Scientist: The target is the rRNA small subunit methyltransferase F RNA-binding PUA-like domain-containing protein from the DPANN group.

Target sequence: MGSMMQSLKILNKKEIKKISALLKRQFGFEKSLGYVFLMNNKSRIFLITGAISGIDMANLRINSLGLYFGEISSSQIRLSIEGSQLIGKDSKNIIELDEKEAKEWLGGIDISKKIDSRGFVLLRHKRDFLGCGKAVDNKILNYVPKNRRLRASS

Starting minibinder: MTIKELFDLLKEFKAKNGLTFPASFYSDPRTKKLFEKPGKEIEDSEREEIFKLVGEFGFFVIRRR

Predicted starting complex, target first:
């Protein structure tokens, strides 16, 4: 509960290269990302811009603002929704969802869909990247976090 | 800083990085409650809850204290 991520590691060039290799292998993404990469003790990857200059966040006591990018497990990276948005336009392995499928996906439901891909895929509806799923047995497994799922008004 | 000013900064940050603000963020009950008073100054007692909320929507905040 009170666990702070004080053991954030700033990744060096070699470690960033390993992540880039995963992105290339899994998604065909070959561009460099112009961020500082951080990793916690659960292999979650966070990206921050360099020094955030010109923005005064003193009243909120914020040093840096960034994004949760993804999690490394079993020599694979599972991207967050924001991670899929950062790389998606320059990536392969994209599954197009129609409006019904996108609603199911955002609601936390696995997608029943026959695809030739195996492993992690990027989901897109229109121009919006909706995160990362895993293609297994004519299903795309849903990893949309509970707090990001669409739900009934209340 | 007000609720509106904070969220304008977050929106600008996502836009600068080519990202979109998800519709699910605006439908979250916690967000709706904050936007009932968008001109309200953020109080110290609210800061942790607000950082938790934005963190659940993909932001990562490194705090000073």
């Amino acid at each position: 509960m009170g666990s702070m991520m004080q053991s954030l590691k700033i990744l060096n060039k070699k470690e960033i290269k390993k992540i880039s290799a995963l992105l290339k292998r899994q998604f065909g993404f070959e561009k460099s990302l112009g961020y500082v990469f951080l990793m916690n003790n659960k292999s979650r990857i966070f990206l921050i811009t360099g020094a955030i200059s010109g923005i005064d966040m003193a009243n909120l006591r914020i040093n840096s603002l960034g994004l949760y990018f993804g999690e490394i497990s079993s020599s694979q990276i599972r991207l967050s929704i924001e991670g899929s948005q950062l790389i998606g336009k320059d990536s392969k392995n994209i599954i197009e969802l129609d409006e019904k499928e996108a609603k199911e996906w955002l609601g936390g439901i696995d997608i029943s869909k026959k695809i030739d891909s195996r492993g992690f895929v990027l989901l897109r509806h229109k121009r919006d990247f909706l995160g990362c799923g895993k293609a297994v047995d004519n299903k795309i497994l849903n990893y949309v976090p509970k707090n990001r799922r669409l739900r009934a008004s209340s | 800083m007000t609720i509106k000013e904070l969220f304008d900064l977050l929106k600008e940050f996502k836009a600068k990085n080519g990202l979109t603000f998800p519709a699910s963020f605006y439908s979250d009950p916690r967000t709706k409650k904050l936007f009932e008073k968008p001109g309200k100054e953020i109080e110290d007692s609210e800061r942790e809850e607000i950082f938790k909320l934005v963190g659940e929507f993909g932001f990562f905040v490194i705090r000073r204290r």

Colleague: All the structures are models, and every binding outcome is predicted from them, not measured.

Scientist: The first trial is L19I. The binder's L19 lies in a loop, against target L67, Q85 and L86. What happens?

Colleague: It ranks lower than the starting design, which remains the incumbent. The model cannot place the variant reliably. Isoleucine branches closer to the backbone than leucine, which may suit this spot less well.

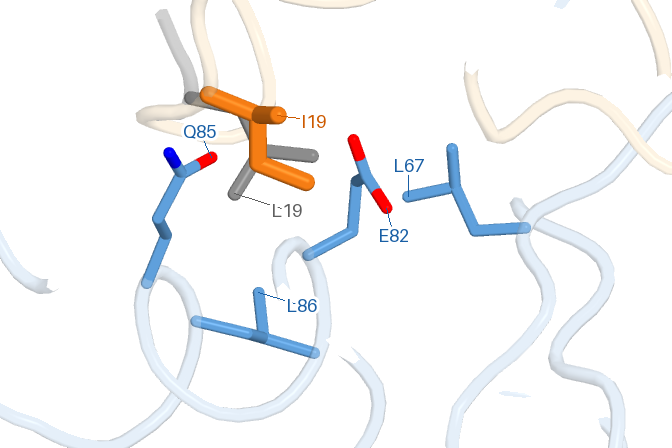
L19I beside target L67, E82, Q85 and L86, with the old side chain gray, the new one orange and target residues blue. Here and below, any dashes link polar atoms that lie close in one sampled model; only those that persist from model to model count as bonds in the text.

Scientist: What about L9F, in the binder's first helix, where leucine touches target I55?

Colleague: The predicted effect is positive, and L9F is carried forward. Phenylalanine keeps I55 and also reaches target I52, S53, M57 and L65. The larger ring probably fills more of this mostly hydrophobic patch.

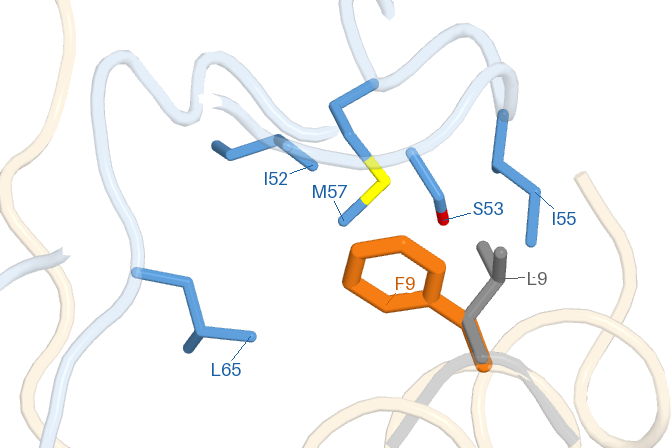
L9F with target I52, S53, I55, M57 and L65.

Scientist: Next come A23L, F60Y and R65K together. Binder A23 grazes target L150, and binder R65 grazes target R61. The binder's F60, on its strand, rests against target L8, L38, F46, G66 and L67.

Colleague: Predicted affinity is about the same, so the incumbent stays. Tyrosine keeps target L8, F46 and the backbone hydrogen bond to G66, but loses the other packing. The new leucine still only brushes the target, and the lysine makes no lasting contact. The set seems tolerated, though opposing effects could cancel.

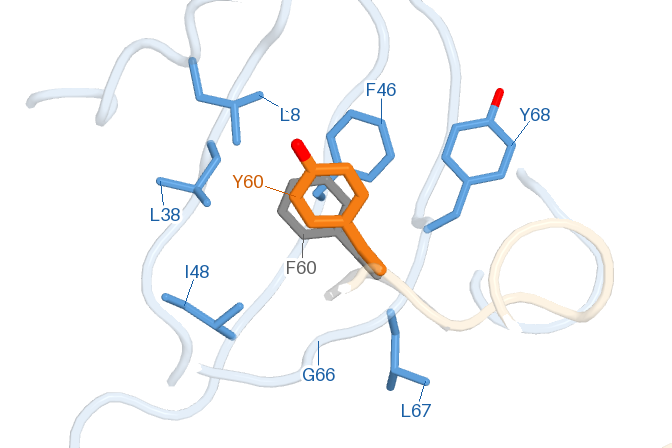
F60Y with target L8, L38, F46, I48, G66, L67 and Y68.

Scientist: And F13H? That phenylalanine, in the first helix, covers target T49, L65, G66 and L67.

Colleague: It ranks far lower, and no dependable complex emerges. Histidine is a ring too, but smaller and more polar, so it is probably a poor cover for this largely nonpolar surface.

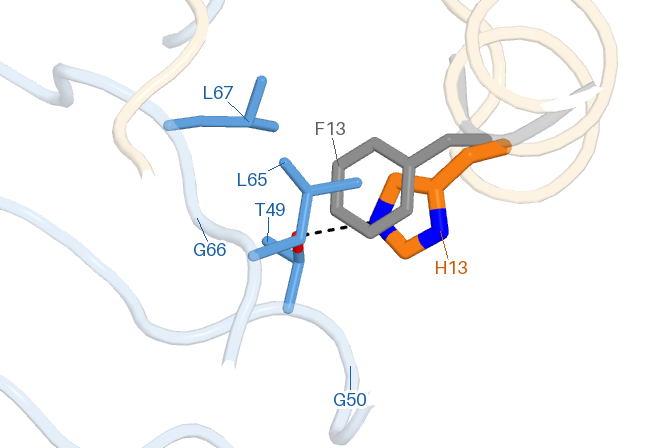
F13H with target T49, G50, L65, G66 and L67.

Scientist: Now L10Y, N17G and R65E. In the first helix, L10 touches target L65, and N17 packs and hydrogen-bonds with target Y35. Binder R65 skims target R61.

Colleague: The predicted effect is strongly negative, and the binder's placement becomes uncertain. Glycine removes the side chain that met Y35 and can destabilize a helix, while tyrosine might crowd its site. No single change can be blamed.

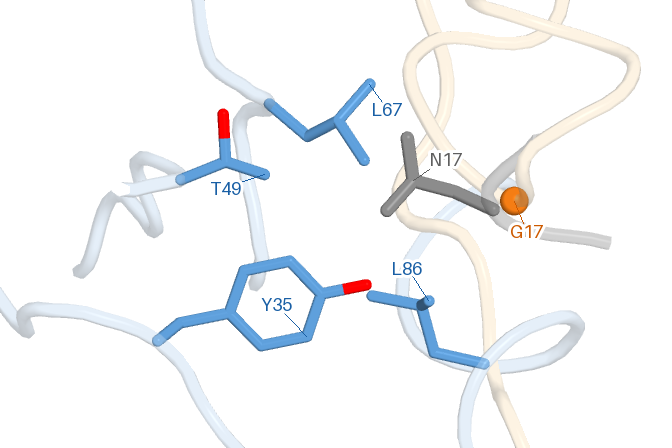
N17G, laid onto the earlier design's pose, with target Y35, T49, L67 and L86.

Scientist: Suppose the change is N17H alone, replacing that same partner of target Y35?

Colleague: That is predicted to improve binding, and it joins L9F in the incumbent. Histidine makes the same hydrogen bond and packing contact, so the contacts alone don't explain the gain. Its ring may simply lie better against the tyrosine.

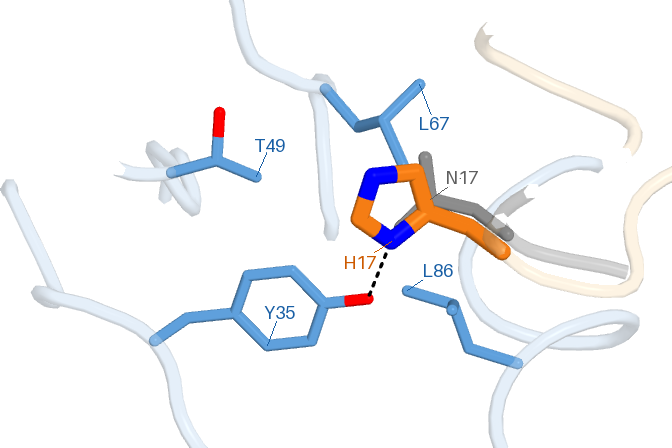
N17H with target Y35, T49, L67 and L86.

Scientist: How about R47Y, V61D and R65Q? Binder R47, in the fourth helix, lies against target L60 and R61, despite sharing the latter's charge. Binder V61, on the strand, touches target I62, and binder R65 just reaches target R61.

Colleague: The trio underperforms badly in silico, and the binder shifts position. Tyrosine keeps target R61 but loses L60. Aspartate leaves target I62 and only brushes S64 and L65, while the glutamine now meets target N40 and F46. A charge beside hydrophobic residues could be costly, but this trial doesn't isolate it.

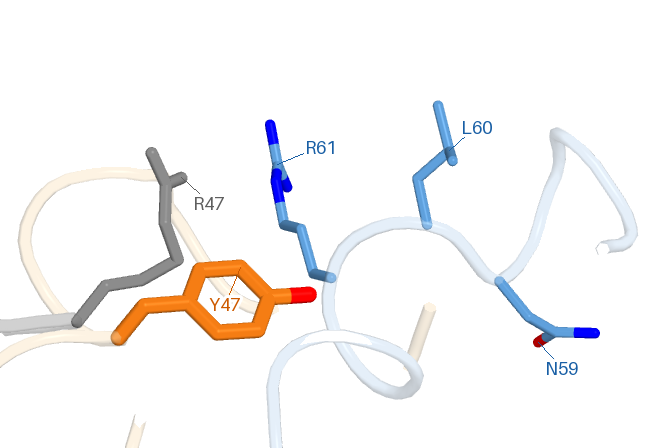
R47Y with target N59, L60 and R61.

Scientist: Take A23P, S27A and R47I. In the second helix, A23 has no steady partner and S27 grazes target L150. R47 again spans target L60 and R61.

Colleague: Predicted affinity is much lower. Neither the proline nor the alanine holds a contact, and isoleucine keeps only target L60. Binder T20 also loses a hydrogen bond to target Q85. Proline may disturb the helix, so the loss cannot be pinned on position 47.

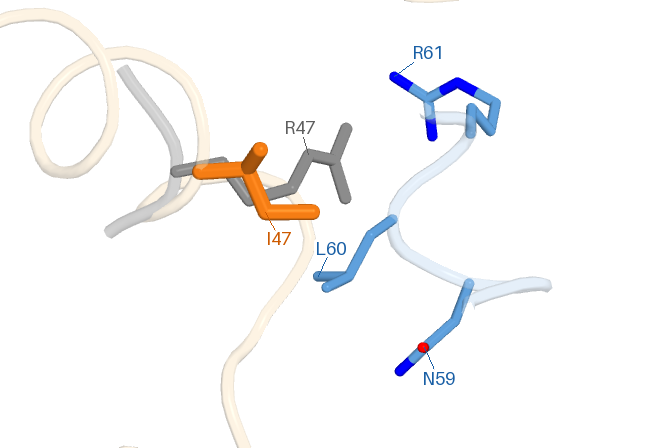
R47I with target N59, L60 and R61.

Scientist: What does F13A do, where the ring sits on target L65, G66 and L67?

Colleague: It is predicted to impair binding severely, and the model finds no convincing arrangement. A methyl group would leave most of that surface uncovered. Together with the histidine result, this suggests the site needs nonpolar bulk.

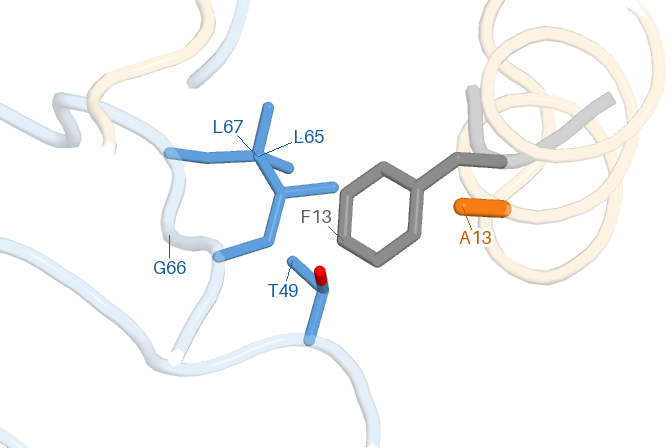
F13A with target T49, L65, G66 and L67.

Scientist: L19I comes up again, now on the incumbent with F9 and H17. Here the leucine touches target L67, E82, Q85 and L86.

Colleague: This time it ranks far lower. Isoleucine reaches all the same residues, so lost partners are not the explanation. Both trials suggest that leucine's particular shape matters in this loop.

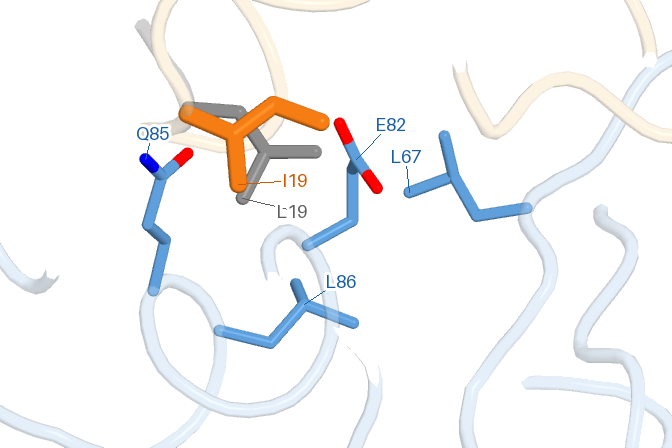
L19I with target L67, E82, Q85 and L86.

Scientist: And F59V, on the binder's strand, where phenylalanine leans on target L65?

Colleague: The predicted effect is large and negative. Valine makes only glancing contact with target L65 and G66. Binder V61 picks up L65, but binder F13 loses target G66 and binder F51 loses target L60. Valine generally suits strands, yet here it seems too small to support the surrounding packing.

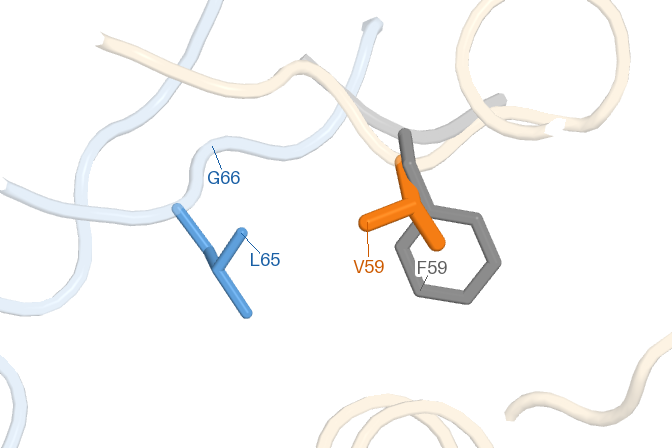
F59V with target L65 and G66.

Scientist: What about R47M by itself? The arginine contacts target L60 and R61, with the two positive charges close together.

Colleague: It falls far below the incumbent in the ranking. Methionine keeps target L60 but loses R61, and binder R63 now sits near that charge instead. Tyrosine, isoleucine and methionine each hold only part of arginine's site, so its ability to span both residues may outweigh any repulsion.

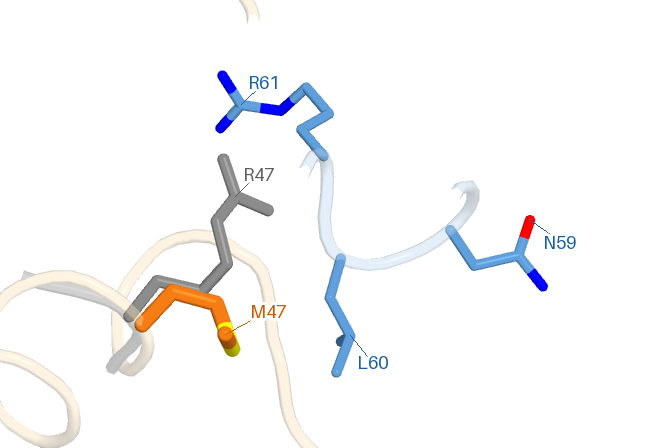
R47M with target N59, L60 and R61.

Scientist: Then F51W, F57D and R64Q. In the fourth helix, F51 touches target L60 and I62, and F57 lies on target R148. Binder R64, in the tail, packs against target R61 and shares a backbone hydrogen bond with it.

Colleague: Together they are predicted to impair binding greatly. Tryptophan keeps its partners, aspartate forms a salt bridge with target R148, and glutamine keeps R61 while adding target I62 and a hydrogen bond to N63. However, binder M1 and F9 lose target M57, and binder L6 loses target L60. The new polar contacts may not repay the lost packing, though the responsible change is unclear.

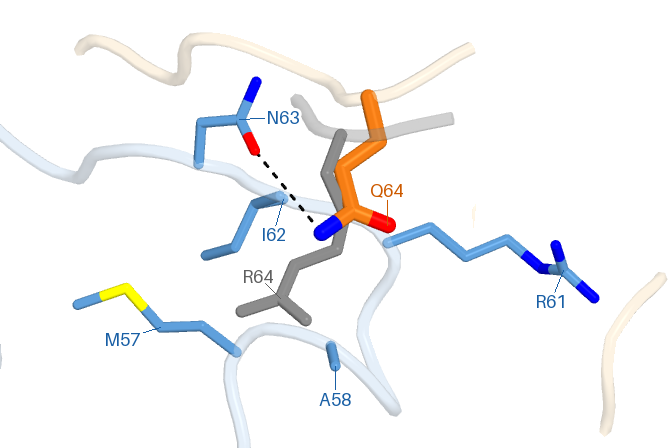
R64Q with target M57, A58, R61, I62 and N63.

Scientist: Consider F9V, K14S and L19E. Binder F9 touches target I55, M57 and L65. K14 forms a salt bridge with target E82, near R148, and L19 meets target L67, E82, Q85 and L86.

Colleague: Predicted affinity drops sharply, with no trustworthy pose to inspect. The set shrinks a hydrophobic side chain, removes a charge partner, and puts an acid near target E82 and the leucines. Any of these could contribute.

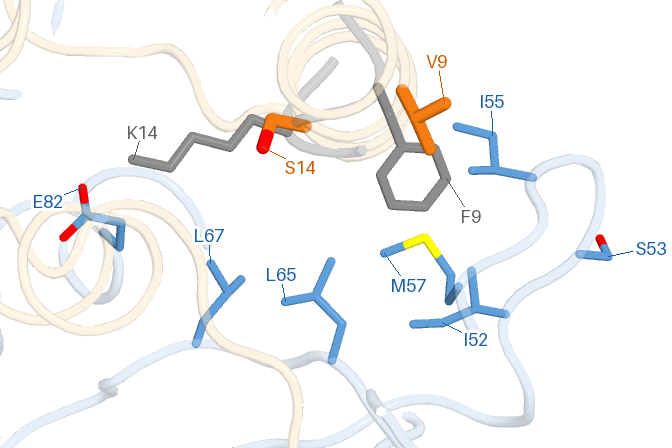
F9V and K14S, laid onto the earlier design's pose, with target I52, S53, I55, M57, L65, L67 and E82.

Scientist: How does I42M fare? That loop isoleucine rests on target L60.

Colleague: The ranking is essentially unchanged, and the incumbent is kept. Methionine only skims L60, while binder R64 gains target A58 and I62 and some contacts elsewhere lapse. Close packing from position 42 appears less critical.

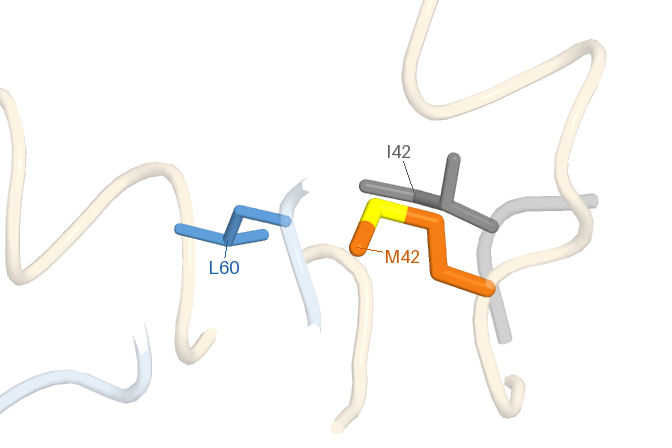
I42M with target L60.

Scientist: And F13R, replacing the ring over target L65, G66 and L67?

Colleague: It underperforms by a wide margin in silico, and the model cannot settle on a complex. Arginine is large but charged and flexible. With histidine and alanine, it points to a need for both size and hydrophobicity.

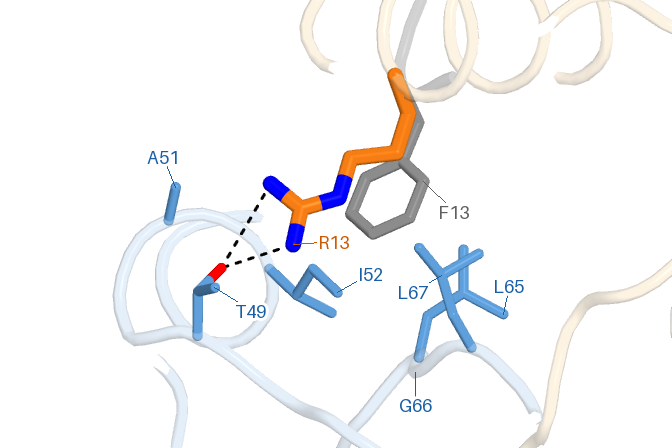
F13R with target T49, A51, I52, L65, G66 and L67.

Scientist: What of F9I, where phenylalanine reaches target I55, M57 and L65?

Colleague: Predicted affinity is far lower. Isoleucine holds I55 and M57 but misses L65, which the original leucine also missed. The ring's reach probably matters, and branching near the backbone may suit the helix less well.

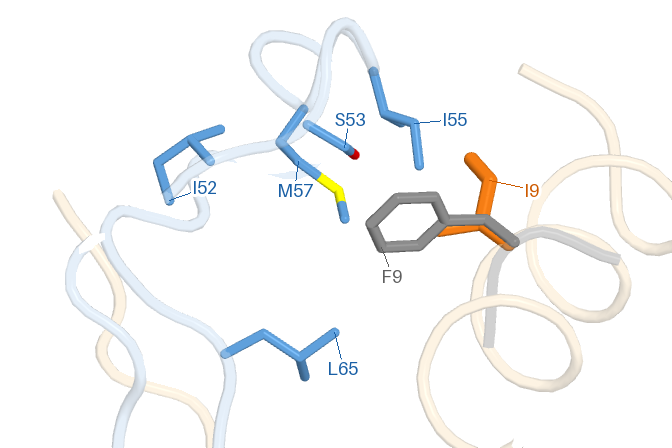
F9I with target I52, S53, I55, M57 and L65.

Scientist: Now E56T, V61Y and R63D. Binder E56 packs and hydrogen-bonds with target N147. On the strand, V61 touches target I62, and R63 brushes target R61, I62 and N63.

Colleague: This combination ranks much lower. Threonine trades N147 for a backbone hydrogen bond with target R148. Tyrosine keeps target I62 and adds S3 and L65, while aspartate forms no salt bridge with target R61 and only grazes it. Losing N147 or crowding the strand might be responsible, but the changes cannot be separated.

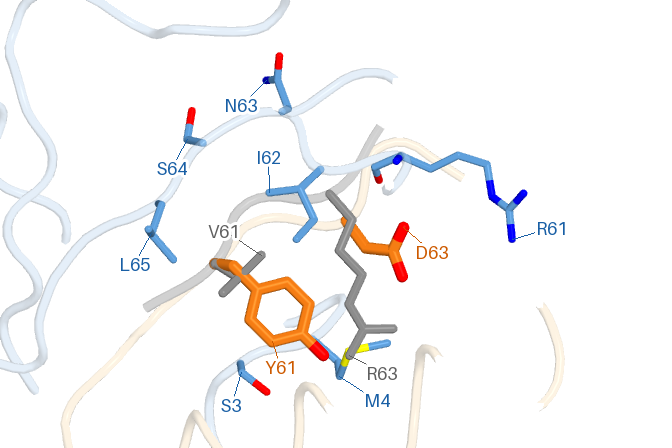
V61Y and R63D with target S3, M4, R61, I62, N63, S64 and L65.

Scientist: What about D44E, F57W and R65T? Binder D44, in the fourth helix, and binder R65 both have only slight contact with target R61. F57 lies against target R148.

Colleague: The set outperforms the incumbent in silico and replaces it. The longer glutamate forms a salt bridge with target R61, tryptophan stays on target R148, and threonine still only grazes R61. Better charge pairing and a broader ring against arginine are both plausible reasons, but neither is tested alone.

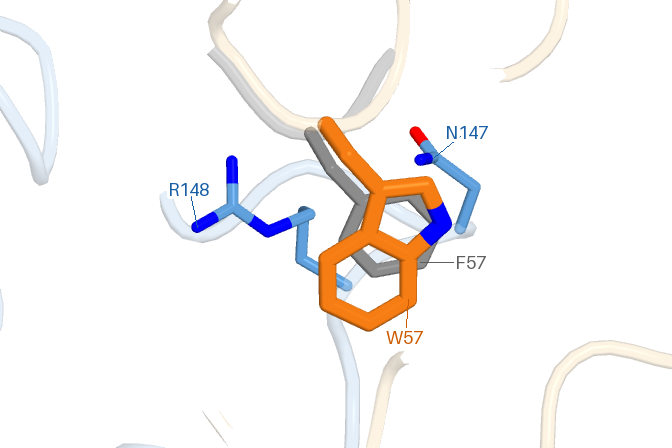
F57W with target N147 and R148.

Scientist: Which design is best overall?

Colleague: That one, carrying L9F, N17H, D44E, F57W and R65T. It ranks far higher than the start, and its interface is modelled with confidence.

Final sequence: MTIKELFDFLKEFKAKHGLTFPASFYSDPRTKKLFEKPGKEIEESEREEIFKLVGEWGFFVIRRT

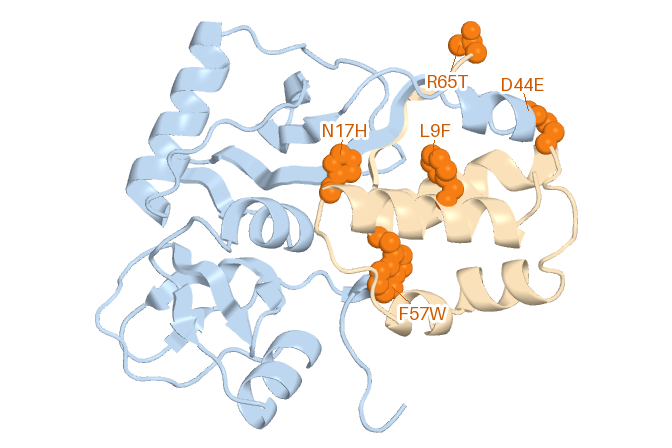
The final complex, with the target pale blue, the binder pale orange and side chains that differ from the start as orange spheres.

Scientist: So what does this target want from a binder?

Colleague: The predictions favor phenylalanine at binder positions 9, 13 and 59, gathered around target L65. They also favor leucine at 19 against target L67 and L86, histidine at 17 against target Y35, and arginine at 47 across target L60 and R61. The best model keeps backbone hydrogen bonds from binder G58, F60, I62 and R64 along the target stretch from R61 to Y68, and pairs binder K14 with target E82. Glutamate at 44 and tryptophan at 57 are supported only as part of a set.

The predictions argue against small or polar side chains at 13, valine at 59, isoleucine at 9 or 19, and replacing R47 just to remove a like charge. Across these models, an added salt bridge is no guarantee of a gain, and well-fitted hydrophobic packing appears to matter most.